Editing a nanobody against a DUF4440 domain-containing protein

Target, a DUF4440 domain-containing protein from Mammaliicoccus sciuri: MDASNRKDKSFILNLLDEDFKEIGKSGRMIYKRDIEEGTLHTFDYEISDFIVEKIQKGIVLTTYELINKTDHITTKRSTLWIRKQSEWKMRFHQGTTVKK

Starting nanobody: QVQLVESGGGMVQPGGSLRLSCAASGFTFSNYFMSWVRRAPGKGPEWVSYINSPLDITIYADSVKGRFTISRDNAKNTLYLQMNSLKPEDTALYYCARFLPEPYSGFDYWGQGTQVTVSS

Folding the sequences together gives this model.
Amino acid sequence: MDASNRKDKSFILNLLDEDFKEIGKSGRMIYKRDIEEGTLHTFDYEISDFIVEKIQKGIVLTTYELINKTDHITTKRSTLWIRKQSEWKMRFHQGTTVKK
Amino acid sequence: QVQLVESGGGMVQPGGSLRLSCAASGFTFSNYFMSWVRRAPGKGPEWVSYINSPLDITIYADSVKGRFTISRDNAKNTLYLQMNSLKPEDTALYYCARFLPEPYSGFDYWGQGTQVTVSS
């Protein structure tokens, strides 16, 4: 399946809150609009150590380890999820590269 | 190898019910978000529902809310979609898809689909 022709991007954008933001590798802030204009990536990933912490009703923090099996780079990820009108949206995301 | 195999589709009259299944293999099923996506004739993919096992969260598209129920059995590595009160507009090829909870990634694996046809 050609990633450039999939509607997965619209589904991903639907999971992002309008005020979504991410801190990128360089420390630069990345907003929902930047993802709308960017290209979806298709890599061979593996997720481990997925942990859910319910902060309060409608607010959840998730953390996990993500391994890119193509380049063997491991990151630890965190996502803050908020609930709006029966839907869960990503409010904040950050990944940190694990050294060696 | 990651594999997702859908089953349970078929023909049904309006108002009827079907239960779809998706057998997953080749990955730690419980660590991943899972989703049902459908593609009606001549249209692009439409998200139907998703389930996050670790969050115990189920979410539905407005068009199926109240009629469809997504569930999973992590011990059997199986995803389900119970479809009730089916309408002709639910006619589509239904895919089971693995979702990465990443802002830049979408569904990284999905199956061949199972056809659901709702007609008199």

The site is largely hydrophobic. The binder's CDR1 and CDR2 loops rest on target strands bearing Ile47, Phe50, Val52, Trp81 and Trp88. CDR3 reaches from target Phe11 and Leu15, on a helix, to a mixed surface that includes target Phe20, Glu22 and Arg77. Numbering is sequential along each chain, and residues belong to the binder unless marked as the target's. All structures and outcomes here are computed, and none is measured.

1. Does Tyr104His weaken binding? Prediction: No, it strengthens it, and this variant becomes the running best. The CDR3 histidine keeps tyrosine's hydrogen bond to target Glu22 and its contacts with target Ile35 and His41, adding a backbone hydrogen bond to the latter. A smaller polar ring may fit this spot more comfortably.

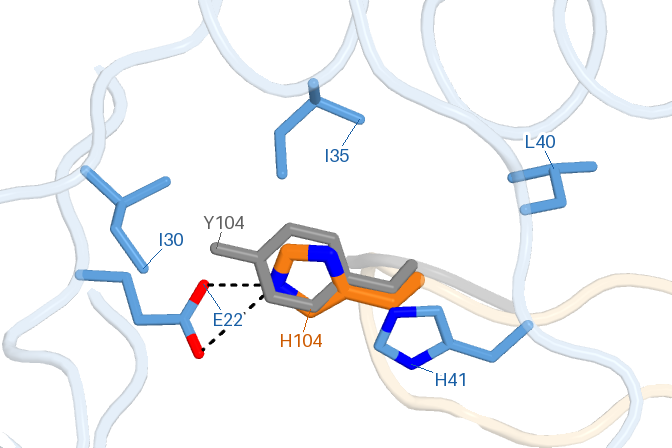
Tyr104His, with the old side chain gray, the new one orange, and target Glu22, Ile35 and His41 blue. Here and below, any dashes link polar atoms that lie close in one sampled model; only those that persist from model to model count as bonds in the text.

2. Should the Ile59Leu + Pro103Ala variant bind worse than the running best? Prediction: Yes, far worse. Pro103 in CDR3 nestles against target Phe20, Met90 and His93, while Ile59 in CDR2 only grazes the surface. The variant cannot be placed reliably on the target. Losing the proline ring is a plausible cause, but the edits are not separated.

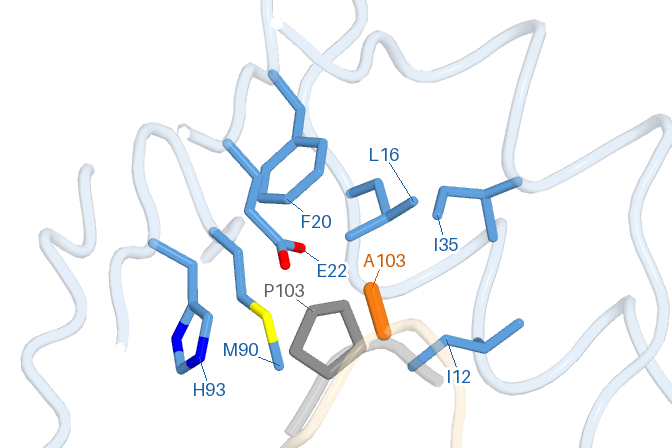
Pro103Ala beside target Phe20, Met90 and His93.

3. Does Asn52Met + Leu100Pro + Glu102Asp + Gly106Arg reduce binding? Prediction: No, it increases it, and all four edits carry forward. Met52 gives CDR2 a hydrophobic contact with target Trp81. In CDR3, Asp102 replaces a loosely engaged glutamate, forming a salt bridge with target Arg77 and a hydrogen bond to target Tyr64. Arg106 reaches target Thr42 and, despite their like charges, target Arg6. Pro100 gives up leucine's contacts with target Tyr45 and Ile47. The gain belongs to the set.

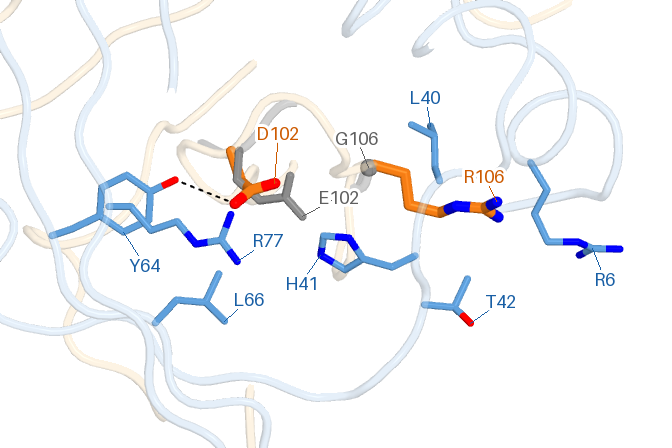
Glu102Asp + Gly106Arg among target Arg6, Thr42, Tyr64 and Arg77.

4. Does Ser105Ile compromise recognition of the target? Prediction: Yes, recognition suffers, and the edit is dropped. Serine makes little contact, whereas isoleucine presses against target Phe43, Tyr45 and Leu66. Elsewhere, Phe99 loses target Ile12 and Lys65 loses its salt bridge to target Glu87. Extra bulk in this part of CDR3 may unsettle the wider fit.

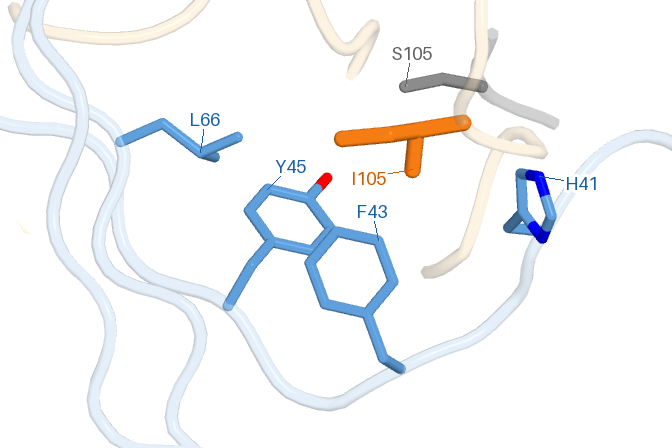
Ser105Ile beside target Phe43, Tyr45 and Leu66.

5. Does Met52Asn + Pro100Ile + His104Tyr + Arg106Gly weaken binding? Prediction: Yes, greatly, so the running best stands. Residue 52 trades target Trp81 for Phe50, and Gly106 loses arginine's contacts with target Arg6 and Thr42. Ile100 gains target Tyr45 and Ile47, and Tyr104 still bonds to target Glu22, but these apparently cannot offset undoing three earlier edits.

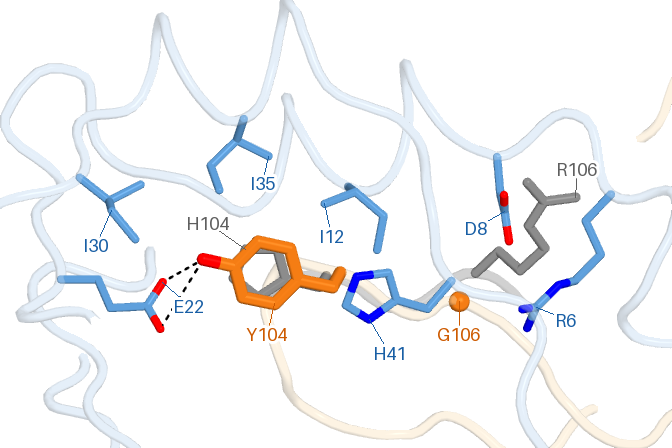
His104Tyr + Arg106Gly among target Arg6, Glu22, Ile35 and His41.

6. Should Ser53Thr + His104Gly + Arg106Lys + Tyr109Thr bind worse than the running best? Prediction: Yes, worse, and it is set aside. Gly104 bonds to target His41 through its backbone but has no side chain for target Glu22 or Ile35. Lys106 lies against target Asp8, Leu40 and Thr42, while positions 53 and 109 still make little or no contact. The binder also shifts on the target, making blame hard to assign.

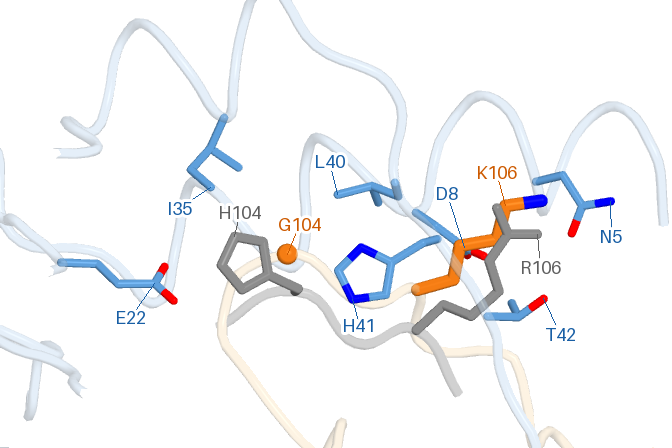
His104Gly + Arg106Lys among target Asp8, Glu22, His41 and Thr42.

7. Does His104Tyr alone reduce binding? Prediction: Yes, it reduces it, so histidine stays. Tyrosine keeps the hydrogen bond to target Glu22 but leaves target Ile35 for Leu40 and His93. Since both rings make that bond, the repeated preference for histidine probably reflects size and fit.

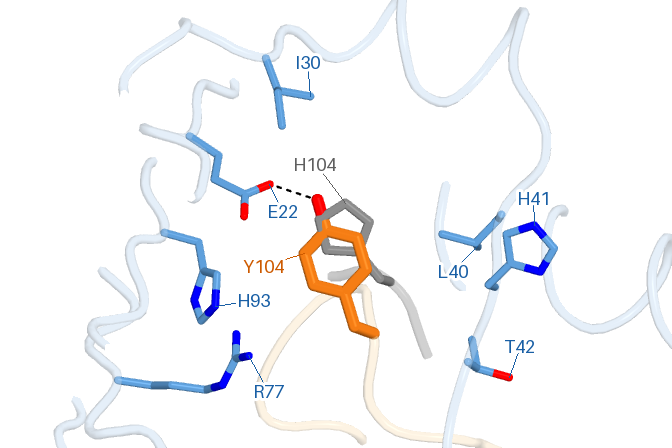
His104Tyr beside target Glu22, Leu40 and His93.

8. Does Arg106Gly compromise recognition? Prediction: Yes, severely, and arginine is retained. Glycine loses the contacts with target Arg6 and Thr42, and Tyr32 loses its hydrogen bond to the backbone of target Ile47. In this design, the long side chain's packing seems to outweigh any repulsion between the arginines.

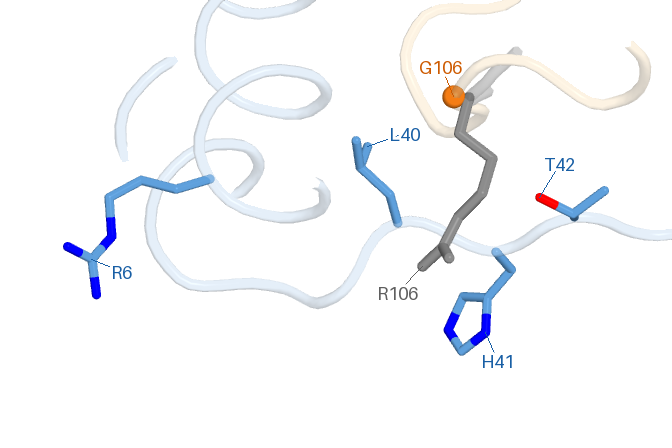
Arg106Gly beside target Arg6, Leu40 and Thr42.

9. Does Pro103Gly weaken binding? Prediction: Yes, greatly, and proline stays. Without the ring that sits against target Phe20, Met90 and His93, no dependable bound arrangement emerges. This single edit isolates the position, where proline likely supplies both nonpolar contact and a stiffened loop.

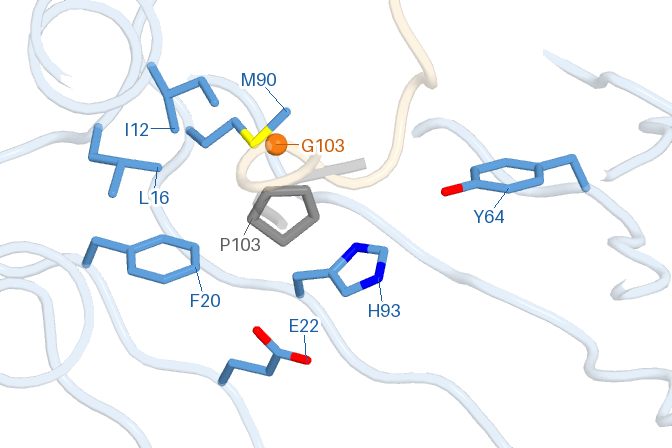
Pro103Gly beside target Phe20, Met90 and His93.

10. Should the Asp108Asn variant bind worse than the running best? Prediction: No, it should bind better, and it becomes the running best. The CDR3 aspartate has no lasting contact, whereas asparagine touches target Thr42 and hydrogen-bonds to the backbone of target Phe43. The amide can donate a hydrogen bond, and shedding a negative charge may also help near target Asp44.

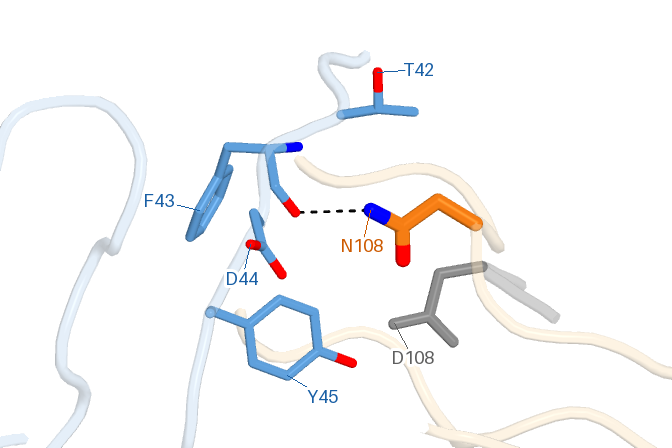
Asp108Asn beside target Thr42, Phe43 and Asp44.

11. Does Ser105Tyr + Tyr109Ser reduce binding? Prediction: Yes, sharply, and neither edit is kept. Tyr105 gains contacts with target His41, Tyr45 and Leu66. At the end of CDR3, however, Tyr109 has come to hydrogen-bond to target Asp44 and lean on target Tyr45, and serine does neither. That loss, crowding at 105, or both could be responsible.

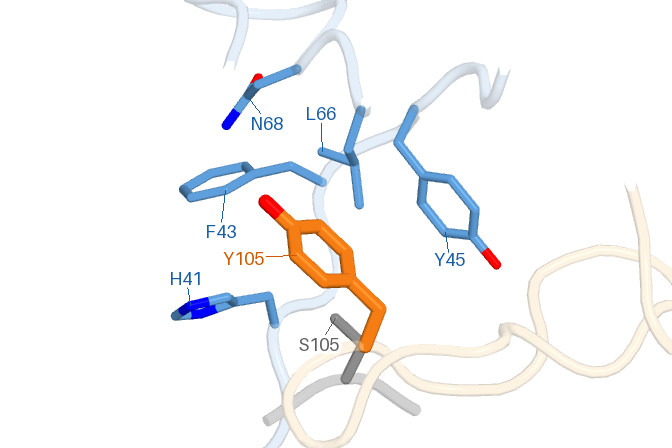
Ser105Tyr beside target His41, Tyr45 and Leu66.

12. Does Asn31Ile + Tyr32Arg + Ser53Asn + Leu55Asn compromise recognition? Prediction: Yes, severely, so the running best stands. In CDR1, Ile31 loosens the contact with target Phe50, and Arg32 bonds to target Tyr45 instead of the backbone of target Ile47. In CDR2, position 53 stays marginal, while Asn55 loses leucine's hold on target Val52, Lys54 and Val60. A polar amide probably suits those valines poorly, though no edit is isolated.

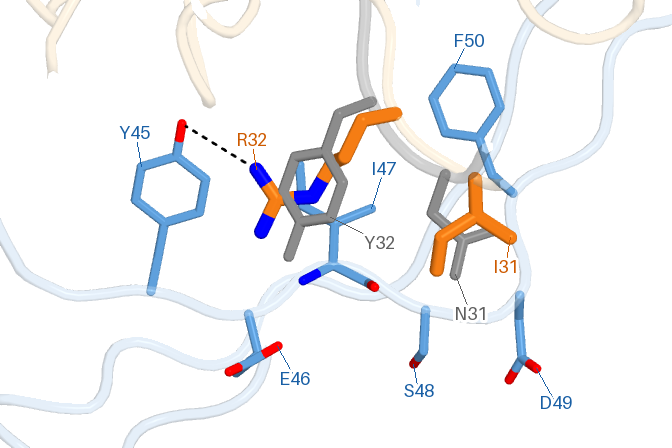
Asn31Ile + Tyr32Arg beside target Tyr45, Ile47 and Phe50.

13. Does Arg106Gly weaken binding in the present running best? Prediction: No, binding looks about the same, and arginine stays. Glycine loses arginine's salt bridge to target Asp8 and its packing, but keeps a backbone hydrogen bond with target His41. Only Asp108Asn distinguishes this from variant 8, so Asn108 may anchor the loop enough to make the arginine dispensable.

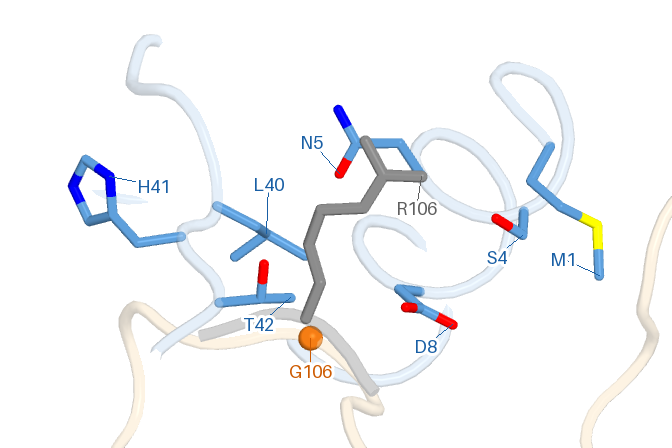
Arg106Gly beside target Ser4, Asp8, His41 and Thr42.

14. Should Arg98Leu + Pro100Glu bind worse than the running best? Prediction: Yes, far worse, and it is discarded. In CDR3, Arg98 rests on target Tyr45 and Pro100 brushes target Ile12 and Tyr45. The variant has no trustworthy bound structure, so its contacts cannot explain the result. A new charge beside nonpolar groups is one possible cause.

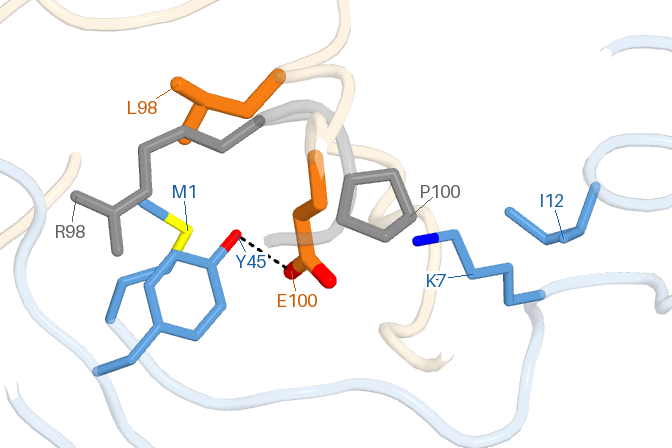
Arg98Leu + Pro100Glu near target Lys7, Ile12 and Tyr45.

15. Does Phe99Tyr reduce binding? Prediction: Yes, sharply, so phenylalanine stays. This CDR3 residue contacts target Leu15 and Trp81, and its backbone bonds to target Tyr45. Tyrosine keeps only target Leu15 and picks up target Phe11. Its added hydroxyl is probably hard to accommodate in such hydrophobic surroundings.

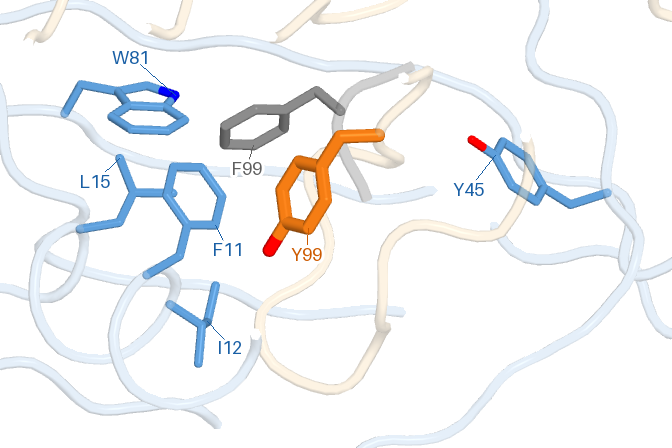
Phe99Tyr among target Phe11, Leu15, Tyr45 and Trp81.

16. Does Met52Asn + Asn108Asp compromise recognition? Prediction: Yes, severely, and both edits are dropped. Residue 52 lets go of target Trp81, and residue 108 of target Thr42 and Phe43. Variant 10 already favors asparagine at 108. Losing methionine's hydrophobic contact may add to the cost.

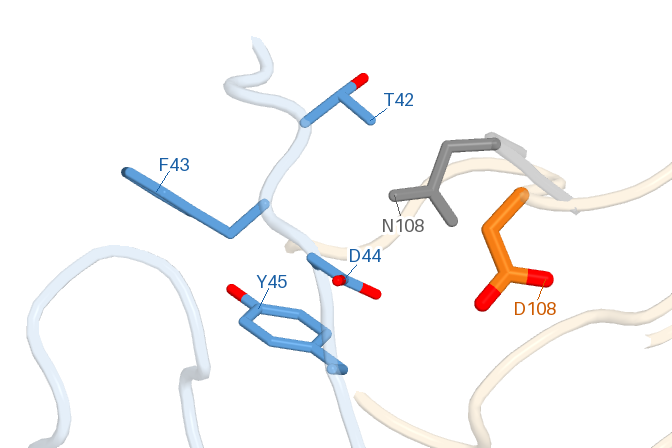
Asn108Asp beside target Thr42, Phe43 and Asp44.

17. Does Ser35Ile + Pro54Gln weaken binding? Prediction: No, it strengthens it, and both edits are kept. Ile35 in CDR1 reaches target Phe11, where serine has no stable contact. Gln54 in CDR2 preserves proline's packing against target Val52 and adds hydrogen bonds to the backbone of target Phe50 and Val52. Either edit could drive the gain, which comes despite Asn108 losing its bond to target Phe43.

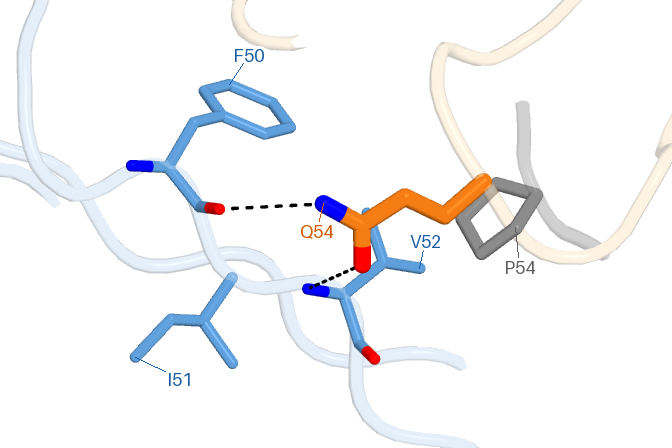
Pro54Gln beside target Phe50, Ile51 and Val52.

Variant 17 is the best overall and is predicted to bind far better than the start. It carries Ser35Ile + Asn52Met + Pro54Gln + Leu100Pro + Glu102Asp + Tyr104His + Gly106Arg + Asp108Asn.

Final nanobody: QVQLVESGGGMVQPGGSLRLSCAASGFTFSNYFMIWVRRAPGKGPEWVSYIMSQLDITIYADSVKGRFTISRDNAKNTLYLQMNSLKPEDTALYYCARFPPDPHSRFNYWGQGTQVTVSS

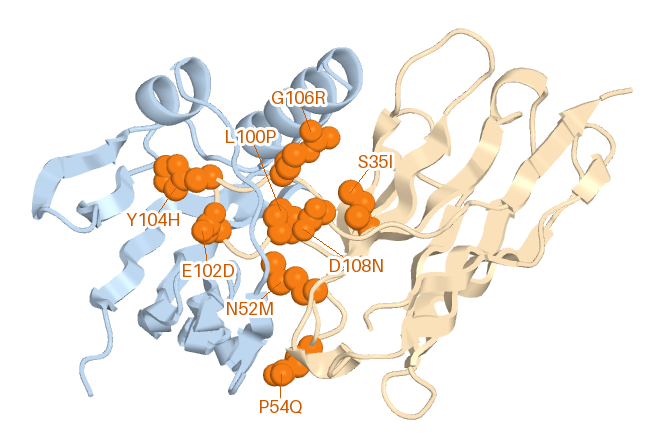
The final complex, with the target pale blue, the binder pale orange, and side chains that differ from the start as orange spheres.

The predictions favor a closely fitted CDR3. Single edits give the clearest support: phenylalanine at 99 by target Leu15, proline at 103 against target Phe20 and His93, histidine at 104 by target Glu22, and neutral asparagine at 108 by target Thr42. Arginine at 106 matters greatly alongside Asp108 but little alongside Asn108.

Grouped edits suggest, less firmly, hydrophobic side chains at 35, 52 and 55 for target Phe11, Trp81 and Val52, respectively. They also point to glutamine at 54 for the target's strand backbone, aspartate at 102 for target Arg77, and tyrosines at 32 and 109.

The predictions disfavor tyrosine at 99 or 104, loss of the proline at 103, bulk at 105 and a negative charge at 108, even where such edits create new contacts.